Client: The target is a DUF3231 family protein from Bacillaceae: MKKQWFMLDVFGEKRPLTAAEVDNLFTNLQRNALGVAALTGFSQVTQHKDVKQFFLKGLEIGNKHIKLFRSKLEESKLPAPMGWDSEITNSTAYTFSDKLMMFFTSGLIGLSIGYYGTAVSQSPRGDITAMYNRLSLEVQLYSEDGANIMIKNGWLEQPPMASDRDELIRNK

The starting minibinder is: DLIKALEEFKESIDSGSISPEEQMEELIDYFNYILKYMNRENLTEEEKEEVEEAIKLLEKIAEEIMRKFLKI

Predicted starting complex, target first:
């Protein structure tokens, strides 16, 4: 490494991951594996077409994020977590309602947005920062889709919006 | 005891003693616990009824948390 490596690192050379960057990658991979396991079960038991498609999209997003986090750990020759063995059976006697499954999925999404925001602040290596920002946008858009489904089905009231200014202007 | 635990959790939410993020994390923990409990073989009729009651209460709690969580 040249004696001026600090300037080269500022312009995008990939230094080794810090301990904090590794921890966030590892933890966020595990959290996505949990989400994928839950959504896999939910997609098998839901009877609502729009809800099922929402869960299937979530699986696509979750698996993509897992692959990206795993890739960053493997580039540094670090172990990546395997996932977890939570299992949702097709027991009709105790199947969660679509409403409840949507609430938990929305909760998992909301937690992921927060965790990715923390990871951005703790991951100054430029490629990691850019990755989290891109992935966070993807999760936020997915969150909006989930909210719309819940509102359409009467499971969630629309939040009061501070931006009623267009309506206020018109009513003048 | 599951119902009692959920009722105490609801009281902690209503009192504001834990943050919205902590409320959501605890909600996910209860969800996973109930899921694991539901996957047990040979549940008695009483156990099935307890699970049904727990799920209804959890849904009410989840709805309250989601309103608060989305306002962060």
């Amino acid at each position: 490494m040249k004696k001026q490596w600090f300037m080269l690192d500022v312009f995008g050379e990939k230094r080794p991951l810090t301990a904090a960057e590794v921890d966030n990658l590892f933890t966020n991979l595990q959290r996505n594996a949990l989400g994928v396991a839950a959504l896999t079960g939910f997609s098998q038991v839901t009877q609502h077409k729009d809800v099922k498609q929402f869960f299937l999209k979530g699986l696509e997003i979750g698996n993509k994020h897992i692959k990206l986090f795993r890739s960053k750990l493997e580039e540094s020759k670090l172990p990546a977590p395997m996932g977890w063995d939570s299992e949702i059976t097709n027991s009709t006697a105790y199947t969660f309602s679509d409403k409840l499954m949507m609430f938990f999925t929305s909760g998992l999404i909301g937690l992921s947005i927060g965790y990715y925001g923390t990871a951005v602040s703790q991951s100054p290596r430029g490629d990691i920062t850019a990755m989290y920002n891109r992935l966070s946008l993807e999760v936020q858009l997915y969150s909006e889709d989930g909210a719309n489904i819940m509102i359409k089905n009467g499971w969630l009231e629309q939040p009061p919006m501070a931006s009623d200014r267009d309506e206020l202007i018109r009513n003048k | 005891d599951l119902i009692k635990a959920l009722e105490e959790f609801k009281e902690s939410i209503d009192s504001g003693s834990i943050s919205p993020e902590e409320q959501m994390e605890e909600l996910i923990d209860y969800f996973n616990y109930i899921l694991k409990y539901m996957n047990r073989e040979n549940l008695t009729e009483e156990e099935k009824e307890e699970v049904e009651e727990a799920i209804k209460l959890l849904e009410k709690i989840a709805e309250e948390i989601m309103r608060k969580f989305l306002k962060i």

Consultant: All structures and binding effects here come from computation, not from experiment.

Client: How does E21P+L27Q fare in the binder?

Consultant: It scores below the starting design, our reference. Binder Glu21 and Leu27, both in helix 2, only graze the target, the former at Leu111 and Tyr115, the latter at Phe104. The variant has no reliable pose. Proline may disturb the helix, or glutamine may suit a nonpolar spot poorly.

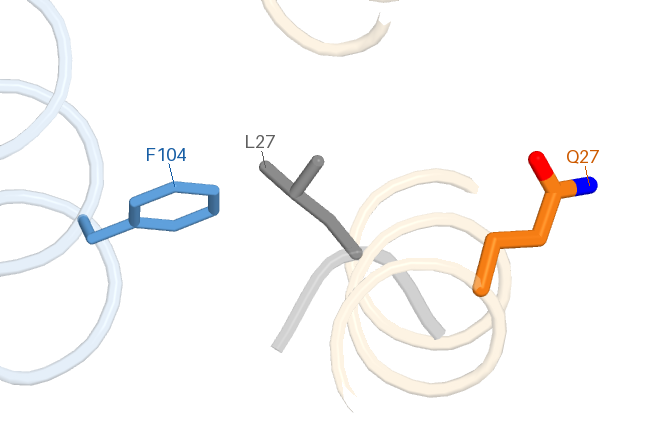
L27Q is overlaid on the earlier pose near target Phe104, with the old side chain gray, the new one orange and target residues blue. Throughout, dashed lines are the polar contacts of just the one model drawn; the text counts only contacts that most of the models share.

Client: What about M24Q+L58I?

Consultant: This pair is expected to hurt. Binder Met24 in helix 2 rests against target Gly107 and Leu111, while binder Leu58 in helix 3 makes no lasting contact. The variant cannot be placed confidently, so the cost of putting an amide on that nonpolar patch is only an inference.

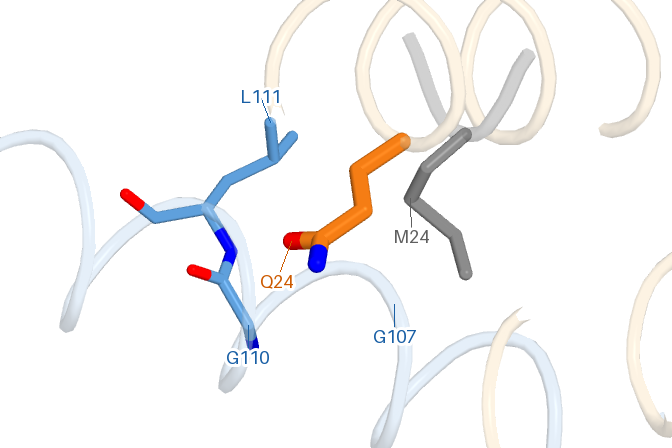
M24Q is shown with target Gly107, Gly110 and Leu111.

Client: And M24Y alone?

Consultant: It scores below the reference, with no dependable pose. Flexible methionine can lie close to the target helix at Gly107, where a rigid tyrosine ring may not fit.

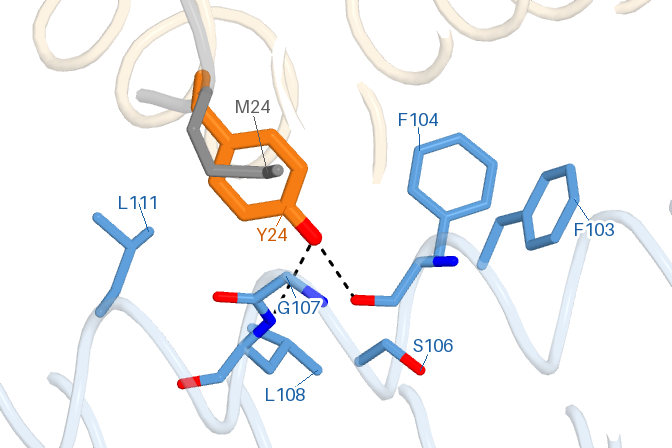
M24Y appears beside target Phe103, Gly107 and Leu111.

Client: What does F31K+N39S do?

Consultant: It is predicted to be damaging. In binder helix 2, Phe31 nestles among target Phe42, Phe96 and Phe104, and Asn39 hydrogen-bonds to target Thr89 and the Glu87 backbone. Burying a charge among those rings is probably costly, but the new pose is uncertain and serine may share the blame.

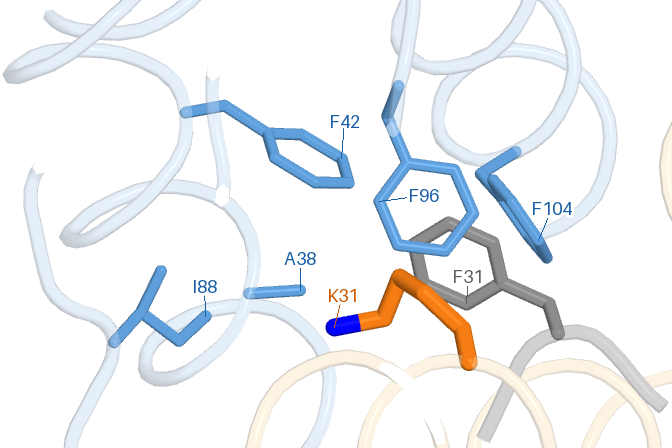
F31K is shown among target Phe42, Phe96 and Phe104.

Client: How about K48F+I55K, in helix 3?

Consultant: That design scores below the reference. Binder Lys48 lies against target Tyr94 and bonds to it through the backbone, while binder Ile55 touches target Phe96. No trustworthy pose emerges, though trading a hydrophobic contact for a charge at 55 is a plausible liability.

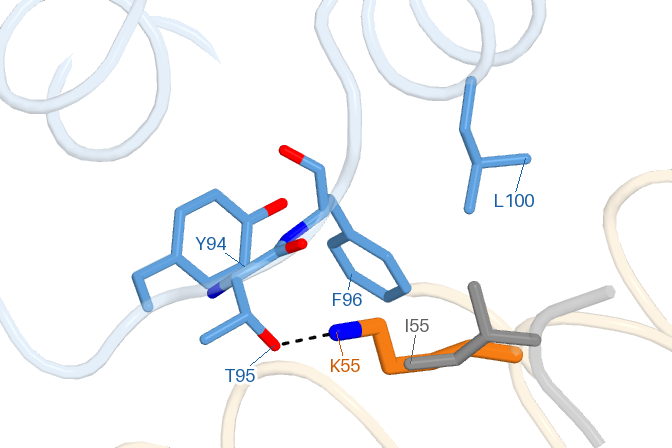
I55K appears with target Tyr94, Phe96 and Leu100.

Client: What happens with L27K?

Consultant: It is expected to hurt. Binder Leu27 only brushes target Phe104, and the lysine version has no clear pose. Even this loosely filled spot may be too nonpolar for a charge.

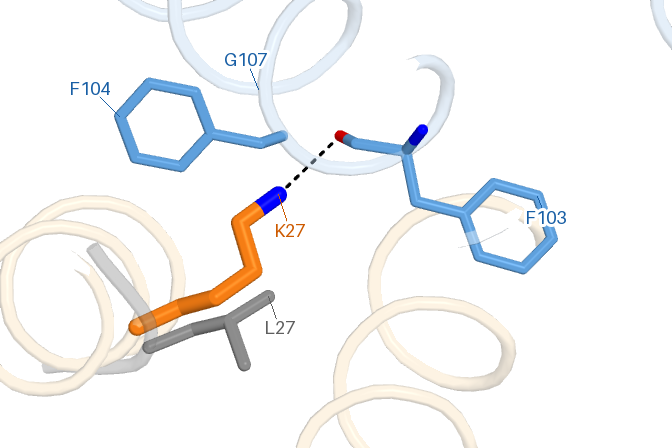
L27K is shown near target Phe103, Phe104 and Gly107.

Client: And L27Y+F31Y?

Consultant: The pair scores below the reference and cannot be positioned reliably. Both original binder residues face target Phe104, with Phe31 well inside the aromatic cluster. Either new hydroxyl could end up buried without a hydrogen-bond partner.

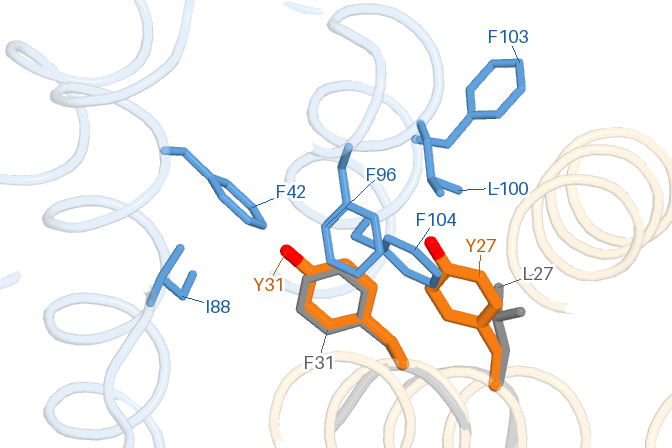
L27Y+F31Y is overlaid on the earlier pose among target Phe42, Phe96, Phe103 and Phe104.

Client: What about L27F?

Consultant: It scores above the reference and takes its place. Where leucine hardly reaches the target, binder Phe27 presses against target Leu100, Phe103 and Phe104. Filling that hydrophobic space apparently outweighs contacts lost elsewhere, including the bond from binder Lys48 to target Tyr94.

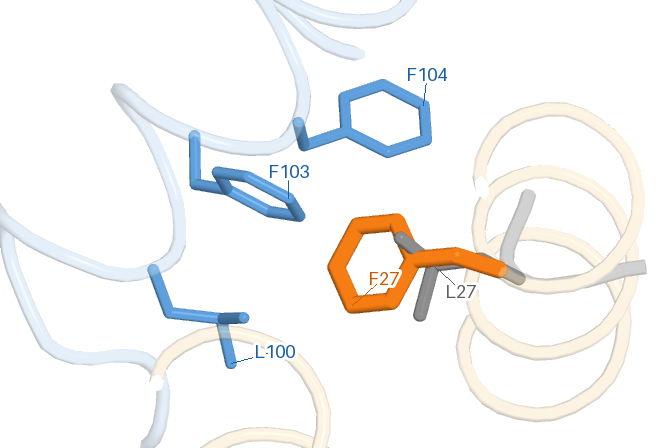
L27F appears with target Leu100, Phe103 and Phe104.

Client: How does N32Y fare on that background?

Consultant: It is expected to help greatly, and joins Phe27 in the reference. Binder Asn32, in helix 2, touches only target Leu34. Tyrosine keeps that contact, adds target Ile88, Phe104 and Leu108, and hydrogen-bonds to the target's Gly35 backbone. This site seems to offer both a nonpolar bed for the ring and a partner for the hydroxyl. Binder Lys36 also gains a salt bridge to target Asp85.

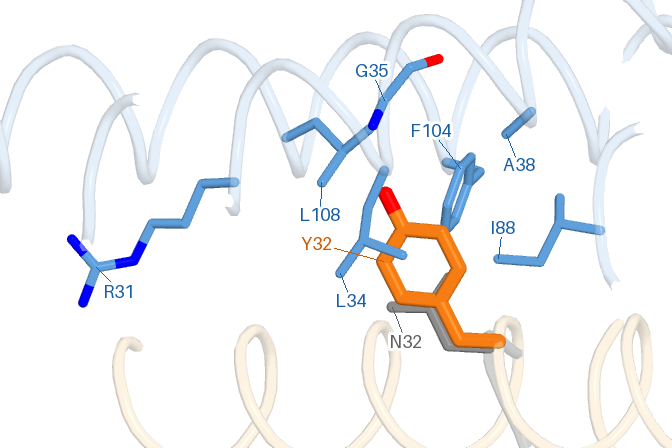
N32Y is shown with target Leu34, Gly35, Ile88, Phe104 and Leu108.

Client: What does I28V+V51I do?

Consultant: It is predicted to be tolerated, scoring about level, so the reference stays. In binder helix 2, Val28 retains isoleucine's contacts with target Phe104 and Leu108 and adds Leu111. Binder position 51, in helix 3, has no steady contact either way. Both substitutions preserve branched, nonpolar character, which may be why little changes.

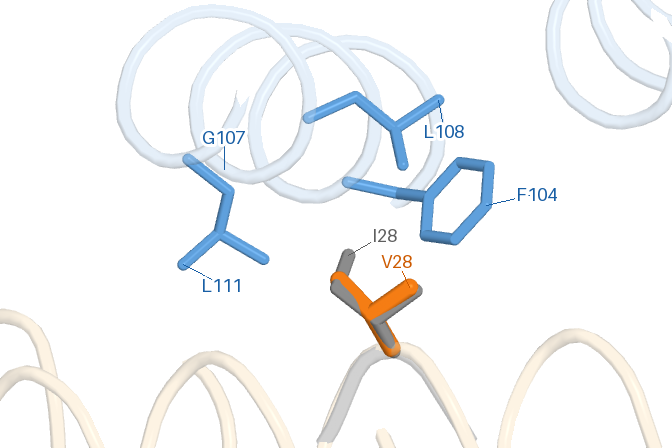
I28V appears beside target Phe104, Leu108 and Leu111.

Client: And E25A+F31W?

Consultant: That scores far below the reference. Binder Glu25, in helix 2, touches target Leu111 and hydrogen-bonds to Tyr115, whereas alanine meets target Leu34 instead. Binder Trp31 reaches target Gly41, Val45 and Thr95, but leaves Leu100 and Phe104. The pose shifts, and binder Tyr32 loses its bond to target Gly35. The larger ring may push the helix out of place, though losing the bond at 25 could also contribute.

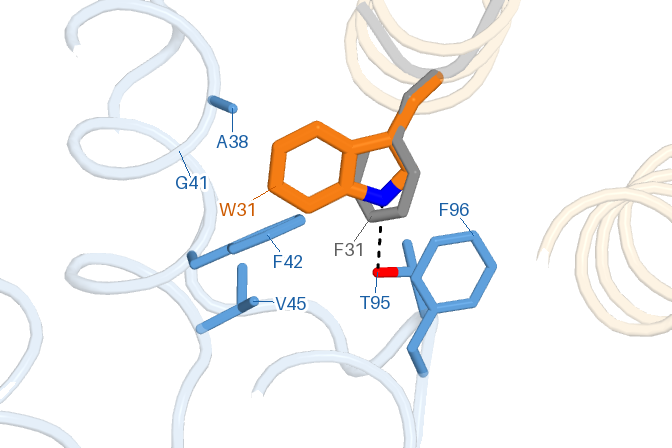
F31W is shown near target Gly41, Phe42, Val45, Thr95 and Phe96, with the old binder overlaid on the new pose.

Client: What about M24Q by itself?

Consultant: It is predicted to be severely damaging. In this reference, binder Met24 covers target Phe103, Gly107 and Leu111, while glutamine merely skims the latter two. The bond from binder Glu25 to target Tyr115 also disappears. Since methionine and glutamine are similar in length, polarity is the likely problem.

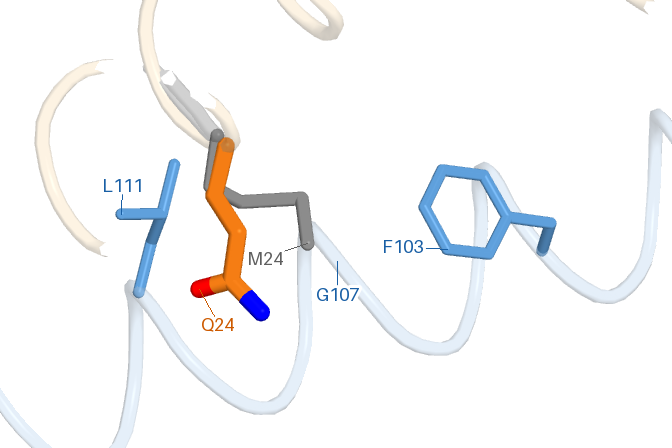
M24Q appears with target Phe103, Gly107 and Leu111.

Client: How does E25D+F27Y compare?

Consultant: It scores below the reference. Binder Asp25 keeps the bond to target Tyr115 but gives up Leu111. Binder Tyr27 loses target Phe103 and Phe104 and scarcely reaches Leu100. I suspect the hydroxyl is unwelcome there, but neither substitution is isolated.

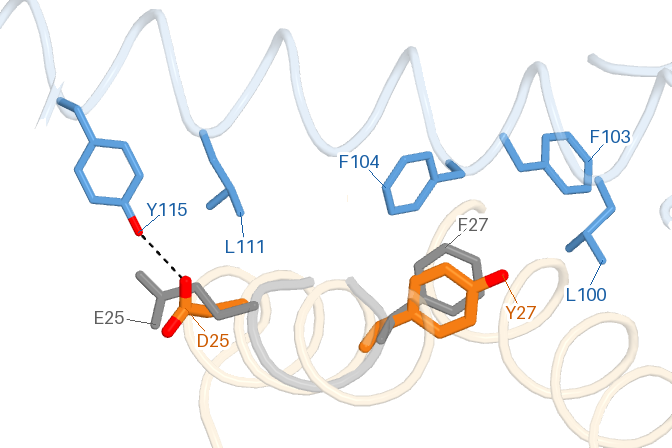
E25D+F27Y is shown with target Leu100, Phe103, Phe104, Leu111 and Tyr115.

Client: And E25Q+A62M?

Consultant: The pair is predicted to be advantageous, and both enter the reference. Binder Gln25 still bonds to target Tyr115, though it no longer rests on Leu111. In binder helix 3, Ala62 touches only target Phe103, while the longer methionine also reaches Lys99 and Leu100. Binder Asn39 gains a bond to target Tyr94, and the salt bridge from binder Lys36 is lost. Extra packing at 62 is a reasonable explanation, but the credit belongs to the pair.

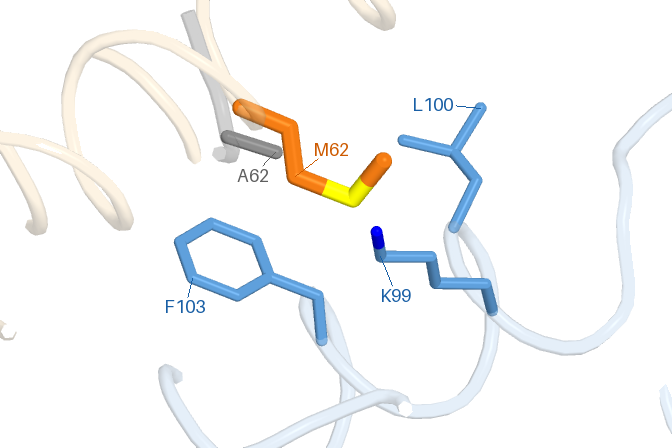
A62M appears beside target Lys99, Leu100 and Phe103.

Client: What happens with F27I+M38E?

Consultant: It is expected to hurt badly. Binder Ile27 holds none of phenylalanine's target contacts. Near the end of binder helix 2, Met38 lies on target Tyr94 and Phe96; glutamate keeps Tyr94 but trades Phe96 for contact and hydrogen bonds with target Thr95. Those bonds apparently cannot repay the lost hydrophobic packing.

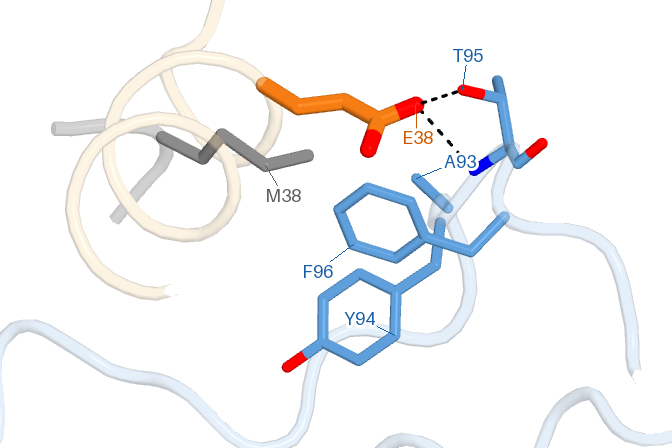
M38E is shown with target Tyr94, Thr95 and Phe96.

Client: What does Q25Y do?

Consultant: It scores far below the reference. Binder Gln25 hydrogen-bonds to target Tyr115, as glutamate and aspartate can. A bulky ring may not fit there, but without a credible pose, contacts cannot settle the reason.

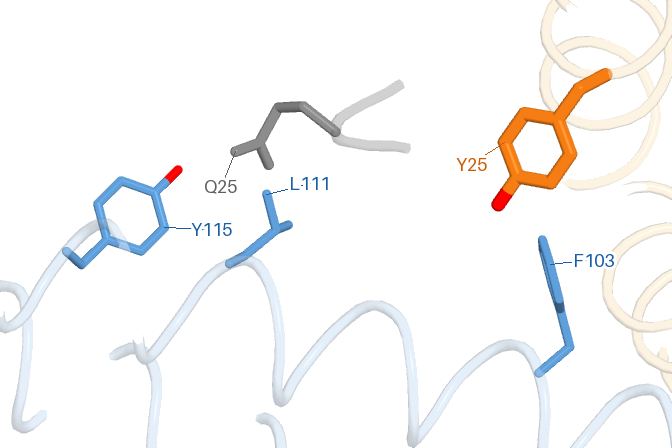
Q25Y is overlaid on the earlier pose near target Phe103, Leu111 and Tyr115.

Client: And F27L?

Consultant: Restoring leucine is predicted to be highly damaging. Binder Leu27 has no steady hold on target Leu100, Phe103 or Phe104, and binder Met24 also loses target Phe103. Hydrophobicity alone seems insufficient without the reach and flat face of the phenyl ring.

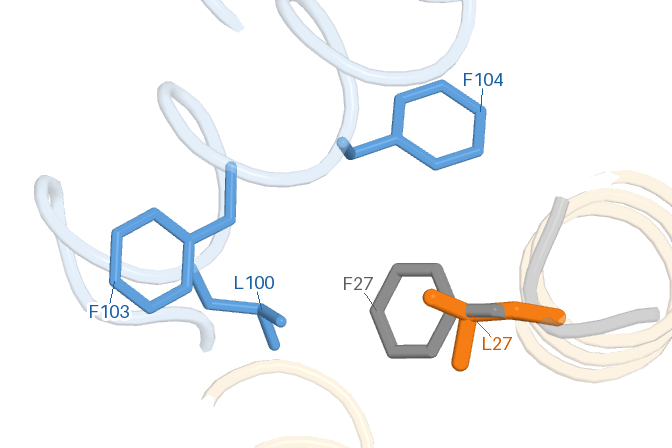
F27L appears with target Leu100, Phe103 and Phe104.

Client: Which design is best overall?

Consultant: The one carrying E25Q+L27F+N32Y+A62M, which scores far above the start and has a confidently predicted interface: DLIKALEEFKESIDSGSISPEEQMQEFIDYFYYILKYMNRENLTEEEKEEVEEAIKLLEKIMEEIMRKFLKI

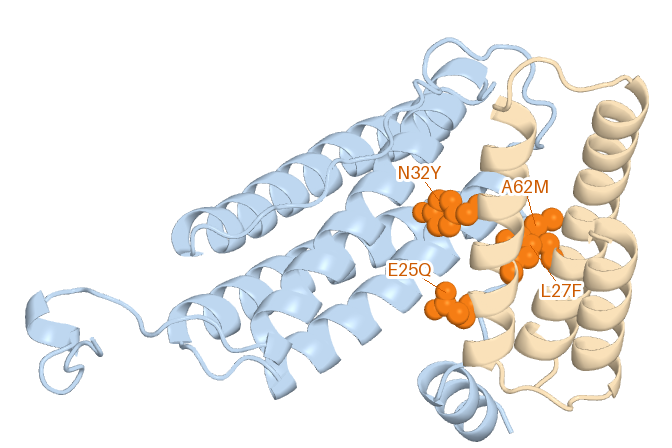
The final complex shows the target in pale blue and the binder in pale orange, with side chains that differ from the start as orange spheres.

Client: What does this target want from a binder?

Consultant: The predictions favor close hydrophobic coverage of target Phe96, Leu100, Phe103, Phe104 and Leu108, mainly by binder helix 2. Single substitutions give the clearest support to three binder residues: flexible, nonpolar Met24, aromatic Phe27, and Tyr32, which combines ring packing with a bond to the target backbone. Paired substitutions suggest keeping binder Phe31, isoleucine or valine at 28, nonpolar Met38 and Ile55, and Met62 together with Gln25, a modest polar partner for target Tyr115.

On the binder, the predictions disfavor glutamine or tyrosine at 24, tyrosine at 25, and aliphatic, polar or charged replacements for Phe27. Less certainly, they disfavor charges at 31, 38 and 55, and rings larger than phenylalanine at 31. Added bulk is expected to help where it fills open nonpolar space and any polar tip finds a partner.